# Design review: a nanobody against a Capsella rubella TF-B3 domain-containing protein

Target sequence: MDAGFDIDGDMIISKTLTRTDVDKHGRMHLPKSQVLSVLTKMKDVTEESLLNGIELEVLDTINNHSYSVILKSRNISKEFVLGTGWSTLKYSLELKEGDNLKLYWDYLNYKFIILNFEYSLIPF

Starting nanobody (VHH): QLQLVESGGGLVQAGGSLRLSCTASGSTSVMGWFRQGPGKEREFVAVIYVLVGLKYYVDSVKGRFTISRDNAKNTLYLQMNSLKSEDTAVYYCAAIQSINRGTRYWGKGTRVTVSS

Predicted starting complex, target first:
Amino acid sequence: MDAGFDIDGDMIISKTLTRTDVDKHGRMHLPKSQVLSVLTKMKDVTEESLLNGIELEVLDTINNHSYSVILKSRNISKEFVLGTGWSTLKYSLELKEGDNLKLYWDYLNYKFIILNFEYSLIPF
Amino acid sequence: QLQLVESGGGLVQAGGSLRLSCTASGSTSVMGWFRQGPGKEREFVAVIYVLVGLKYYVDSVKGRFTISRDNAKNTLYLQMNSLKSEDTAVYYCAAIQSINRGTRYWGKGTRVTVSS
Repeated sequence: MDAGFDIDGDMIISKTLTRTDVDKHGRMHLPKSQVLSVLTKMKDVTEESLLNGIELEVLDTINNHSYSVILKSRNISKEFVLGTGWSTLKYSLELKEGDNLKLYWDYLNYKFIILNFEYSLIPF
Repeated sequence: QLQLVESGGGLVQAGGSLRLSCTASGSTSVMGWFRQGPGKEREFVAVIYVLVGLKYYVDSVKGRFTISRDNAKNTLYLQMNSLKSEDTAVYYCAAIQSINRGTRYWGKGTRVTVSS
């Protein structure tokens, strides 16, 4: 019997992907307020580490495949992006404009979990 | 084609408990429960992400329902406690296999009736 873990809704970053998120450029913009909420549950995060970029694991549980991406602030906490590694993830998953991508921050295992990108059982 | 077979539905008095089961014919990556009450749309109840064990519930069942899975038997459970008349519905098992952008599969449903 799997004990499981309840999802903390405050740890979800949800984005409907735009053209610029999925075109040839290597970055995806994140909703600021959702990122700030997730950052409250990350160890050793500083303004400097965000400007330099924080390497994070992103797990696709459907295909059991992990990606490495860089979370960074482009201007002293004004904009947050996934930079390095985003292109590999988006092409591997064939992400398209209009897909709703949900990333759950699993603060117990220090990785993002992809909850869905097109065919979610979760309504939100 | 993945097949999902639900069981465990029935008639129960308000305040009682039931345990629903759903056996999958093959591997799954995400499984969940939906329900459809009389004259209503099918609504989400609960989901489990098989690999990592993450669970999510609709607010109206939090604290009363528990989703779980026996990985060895490919069997999904819904433990329903403190049942209310508004929980009366046909309960459907749903699943996604471990294929990128895969098809969502549904069981035929199991009826739960909560009497006062």

The site on the TF-B3 protein consisted mostly of loops: an N-terminal stretch from Asp2 to Ile7, a turn around Ile62, and a largely hydrophobic tail from Leu115 to Phe124. Nearby strands supplied Tyr104 and Ile113, and a helix supplied Leu93, next to Glu94.

Numbering is sequential along each chain and follows no antibody scheme. All structures and binding outcomes here were predicted, not measured.

## 1. Y49M/L51F/N100R

The starting design was the first baseline. Its Tyr49 lay against target Leu115 and Ile122 and hydrogen-bonded to the Leu115 backbone, while Leu51 met target Thr61 and Asn64, and Asn100 met target Phe117. The three edits rendered the binder less potent in prediction. No reliable pose emerged, so the loss could not be traced to any one of them.

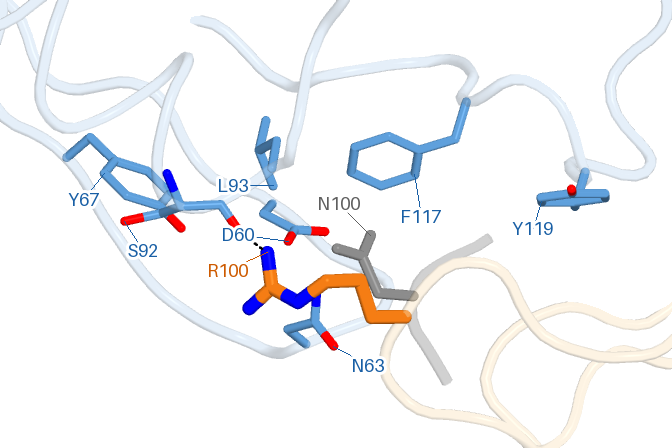
N100R near target Leu93, Phe117 and Tyr119, with the old side chain gray, the new one orange and the target's residues blue. In every panel, a dashed line is a polar contact in that particular model; only those that persist from model to model count as bonds in the text.

## 2. Y56F

Binder Tyr56 rested on target Ile7, Ile122 and Phe124. All told, the Y56F candidate was predicted to bind about as well as the baseline, which stayed in place. Phenylalanine kept the same partners, suggesting that the hydroxyl added little.

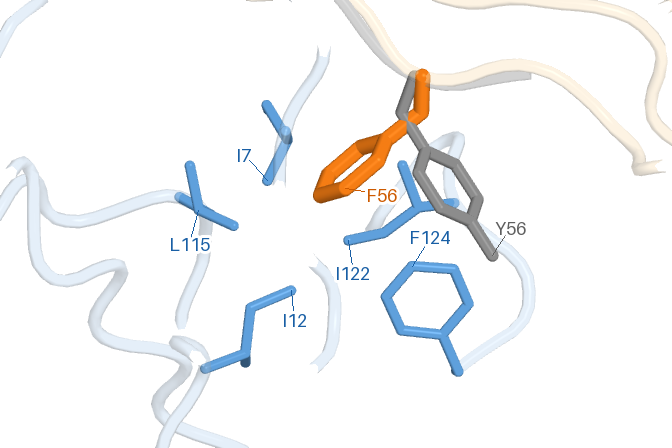
Y56F among target Ile7, Ile122 and Phe124.

## 3. V47D/S98V

Binder Val47 packed against target Leu121 and Ile122, whereas Ser98 only grazed target Ile62 and Asn63. The candidate's computed interface was likely worse than the baseline's. Its pose was uncertain, but placing a carboxylate against two aliphatic side chains was a plausible cost.

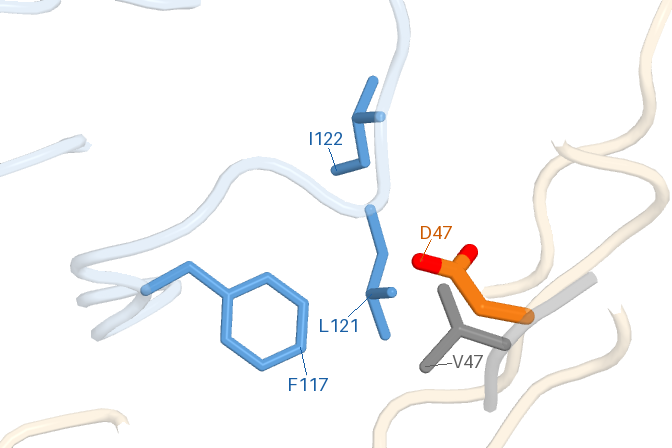
V47D beside target Phe117, Leu121 and Ile122.

## 4. Y49A/I96L

Binder Tyr49 engaged target Leu115 and Ile122, and Ile96 touched target Tyr119. Y49A/I96L left the binder far less potent in prediction, with no dependable binding geometry. Alanine offers neither ring nor hydroxyl, which may explain the drop, although I96L could have contributed.

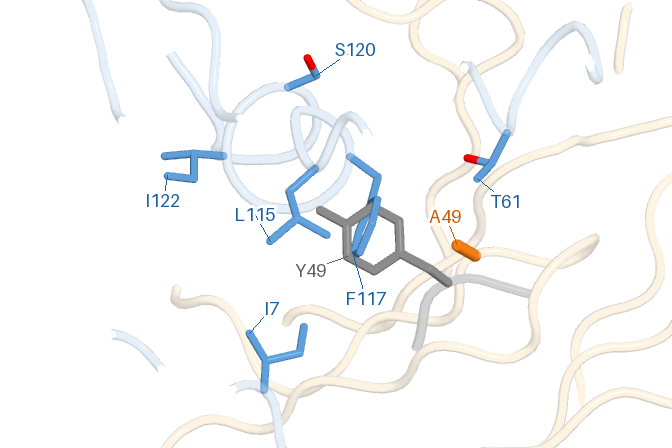
Y49A near target Ile7, Leu115 and Ile122.

## 5. S29L/N100L/G102M

Binder Ser29 sat against target Ile62 and Asn100 against target Phe117, while Gly102 brushed target Tyr119. Overall, this candidate was expected to bind more weakly. It could not be placed with confidence, so crowding by the new hydrophobic side chains remained only a guess.

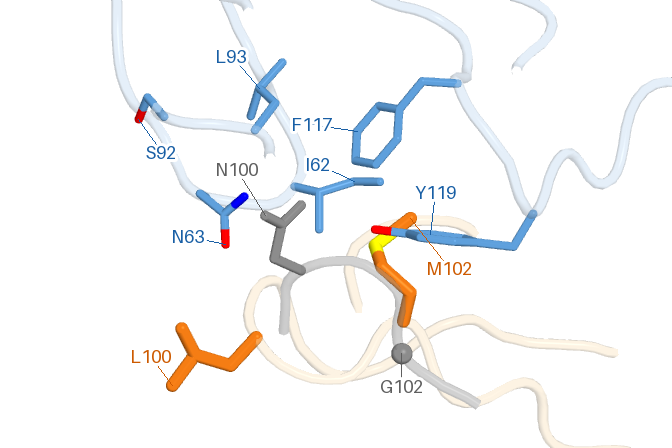
N100L and G102M, overlaid on the baseline's pose, near target Phe117 and Tyr119.

## 6. M31D/I99G

Binder Met31 and Ile99 made only glancing contact, with target Leu121 and Ile62 respectively. The modelled interface for M31D/I99G was likely better, and the candidate became the baseline. Asp31 found no consistent partner, but Gly99 formed a main-chain hydrogen bond with target Ile62. Small, flexible glycine may have let the backbones approach, though neither edit was tried alone.

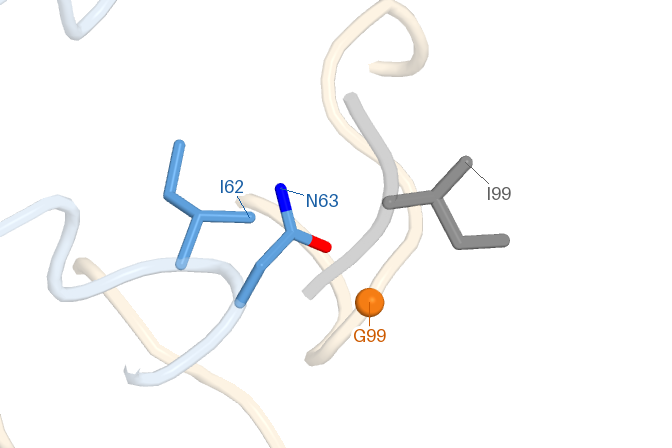
I99G beside target Ile62 and Asn63.

## 7. Y49R

In the new baseline, binder Tyr49 packed against target Ile7 and Leu115 and retained its bond to the Leu115 backbone. Y49R alone made the binder far less potent in prediction. No trustworthy pose remained. A flexible, charged side chain probably could not replace a ring that both covered hydrophobic surface and positioned a hydrogen bond.

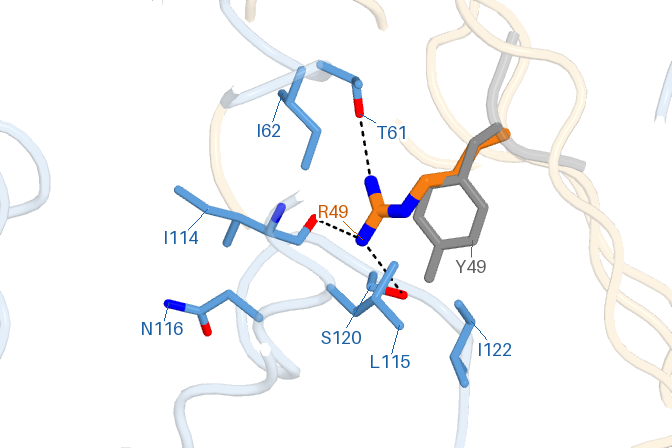
Y49R near target Leu115 and Ile122.

## 8. V30F/L51Y

Binder Val30 just reached target Ile62, and Leu51 nestled against target Leu59, Thr61 and Asn64. Taken together, the edits were predicted to weaken binding greatly. The pose was unresolved, and one or both aromatic rings may have been too large for the space.

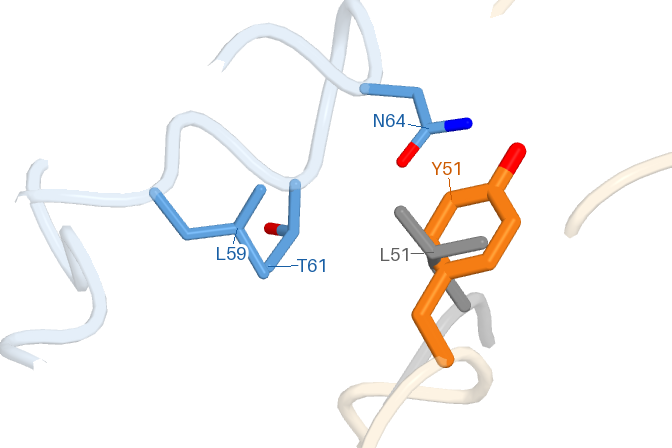
L51Y beside target Leu59, Thr61 and Asn64.

## 9. L51Q/Y56L/R101H

Binder Leu51 contacted target Leu59, Thr61 and Asn64; Tyr56 contacted target Ile7 and Phe124; and Arg101 contacted target Leu93. The computed interface likely fell short of the baseline's.

Gln51 kept target Thr61 and hydrogen-bonded to Asn64 but lost Leu59. Leu56 traded target Ile7 for Ile122, His101 shifted to target Tyr119, and binder Val30 gained packing against target Ile62. The new contacts apparently did not repay those lost.

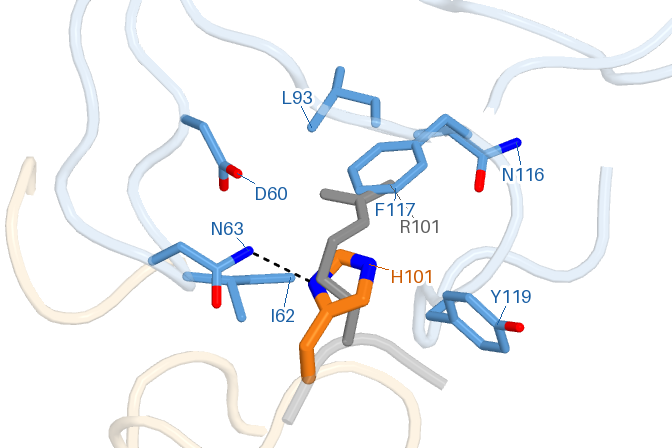
R101H near target Leu93, Phe117 and Tyr119.

## 10. R101S

Binder Arg101 leaned on target Leu93. R101S rendered the binder neither clearly more nor less potent in prediction, and arginine stayed. Serine merely skimmed target Tyr119, suggesting that the long side chain contributed little in this baseline.

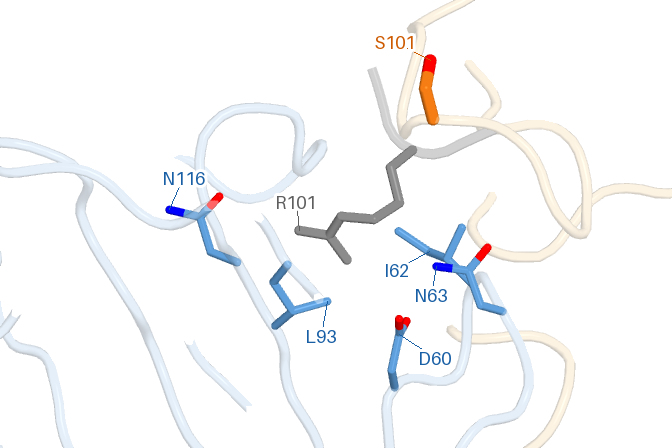
R101S near target Ile62 and Leu93.

## 11. S29A

Binder Ser29 packed against target Ile62. The S29A candidate was predicted to bind more strongly and became the baseline. Alanine kept the same partner, so no new contact at this position explained the gain. Removing a hydroxyl beside a hydrophobic side chain may have reduced the cost of shedding water.

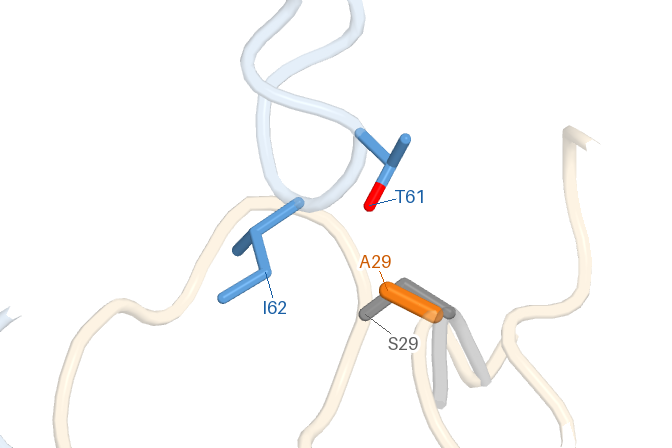
S29A beside target Thr61 and Ile62.

## 12. V30K/L54N/R101G

Binder Val30 touched target Leu121, and Leu54 sat among target Phe5, Ile7, Tyr104 and Ile113. Arg101 now packed against target Leu93 and Phe117, bonded to the Ser92 and Leu93 backbones, and formed a salt bridge with Glu94.

The candidate's predicted interface was likely far worse than the baseline's, and it had no convincing pose. Polar groups at two hydrophobic contacts and the loss of arginine could each have contributed.

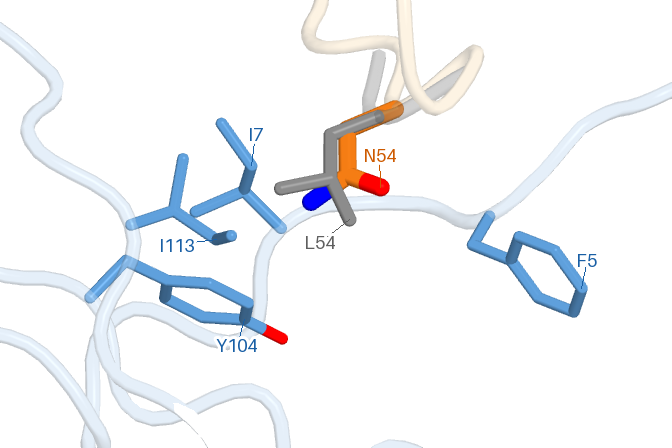
L54N, overlaid on the baseline's pose, among target Phe5, Ile7, Tyr104 and Ile113.

## 13. V30I

Binder Val30 lay against target Leu121. V30I left predicted potency about the same and was not carried forward. Isoleucine reached target Ile62 as well, but binder Phe44 lost target Leu121 and binder Leu54 lost target Phe5. These shifts may have cancelled out.

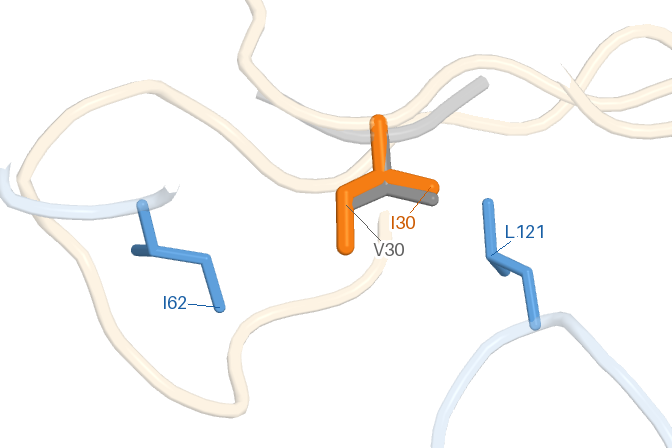
V30I with target Ile62 and Leu121.

## 14. Y49L/G53S/L54K

Binder Tyr49 engaged target Ile7, Leu115 and Ile122, Gly53 shared a main-chain hydrogen bond with target Phe5, and Leu54 met target Phe5, Ile7, Tyr104 and Ile113. All told, the candidate was expected to bind far more weakly.

Leu49 and Ser53 made only faint contacts, and both hydrogen bonds from these positions disappeared. Lys54 kept target Ile7 and formed a salt bridge with Asp106, while binder Arg101 lost its packing against target Leu93 and Phe117. The new ion pair was probably poor compensation for such broad losses.

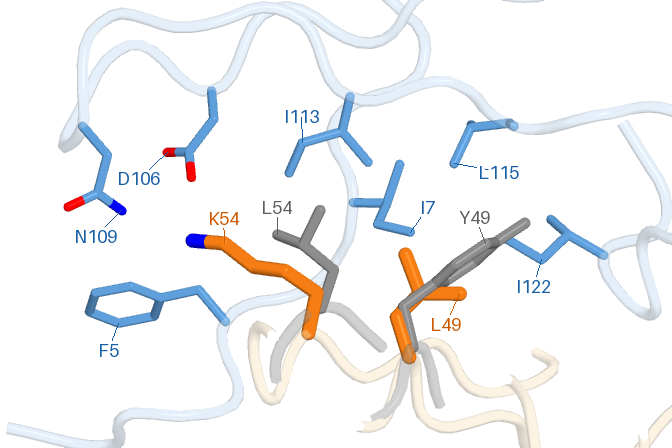
L54K and Y49L near target Ile7, Asp106, Ile113 and Leu115.

## 15. D31M/K55R/G102R

Binder Asp31 grazed target Leu121, and Gly102 grazed target Glu118 and Tyr119. Lys55 lay along target Ala3 and Gly4, bonded to the Ala3 backbone, and paired its main chain with Phe5 and Ile7. The modelled interface was likely better, and this candidate became the baseline.

Arg55 kept the main-chain pairing, bonded to the target Gly4 backbone and added salt bridges to Asp2 and Asp6. Arg102 bridged to target Glu94 and Glu118. The restored Met31 remained marginal, and binder Val47 lost target Ile122. Charge pairing at both acidic patches was the likeliest benefit, though no edit was isolated.

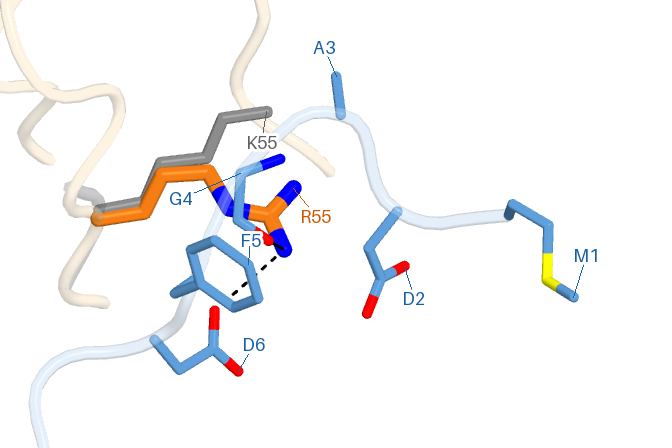
K55R beside target Asp2, Gly4 and Asp6.

## 16. Y49L/N100F/R102Y

Binder Tyr49 held target Ile7, Leu115 and Ile122, Asn100 brushed target Ile62, and Arg102 paired with target Glu94 and Glu118. The edits rendered the binder far less potent in prediction.

Leu49 retained only target Ile122, Phe100 still scarcely reached target Ile62, and Tyr102 gave up the salt bridges for packing against target Tyr119. Binder Phe44 and Val47 lost target Leu121 and Val52 lost target Ile113, although Val47 regained target Ile122. The losses at positions 49 and 102 probably compounded each other.

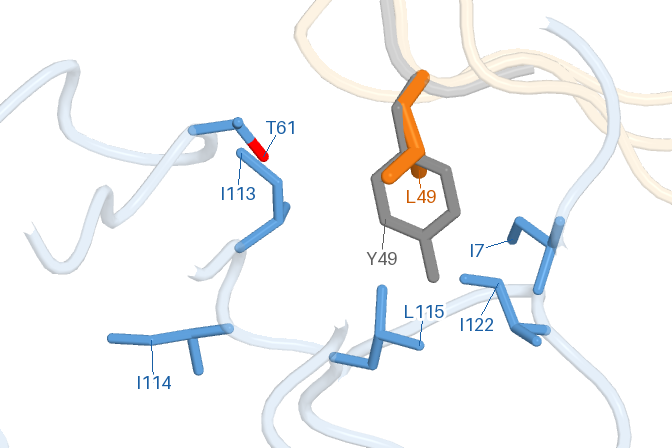
Y49L near target Ile7, Leu115 and Ile122.

## The final design and what the target favors

Candidate 15 ranked highest. It differed from the start by S29A/K55R/I99G/G102R and was predicted to bind far better, with a confidently modelled interface.

Final sequence: QLQLVESGGGLVQAGGSLRLSCTASGSTAVMGWFRQGPGKEREFVAVIYVLVGLRYYVDSVKGRFTISRDNAKNTLYLQMNSLKSEDTAVYYCAAIQSGNRRTRYWGKGTRVTVSS

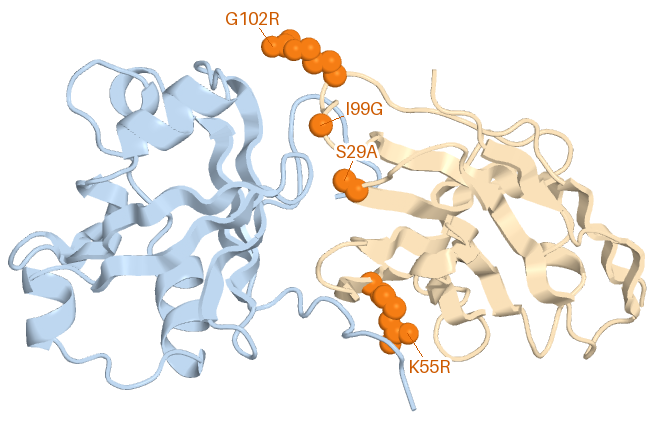
The final complex, with the target pale blue, the binder pale orange and side chains that differ from the start as orange spheres.

The predictions favored a hydrophobic core built around binder Tyr49, with its ring against target Ile7, Leu115 and Ile122 and its hydroxyl bonded to the Leu115 backbone. Every candidate that replaced it fared worse, though only Y49R isolated the position. Around it, they favored aliphatic side chains at binder positions 30, 47, 51 and 54, either tyrosine or phenylalanine at 56, and alanine over serine at 29. Binder Phe34, Phe44, Ile96 and Arg104 helped enclose target Leu121.

At the edges, the preferred design used main-chain hydrogen bonds from binder Gly53, Arg55 and Gly99, and set Arg55 and Arg102 against the target's acidic patches. The predictions argued against losing Tyr49 and, on the weaker evidence of combined edits, against polar or charged side chains at the aliphatic positions or aromatic bulk at 30 and 51 together.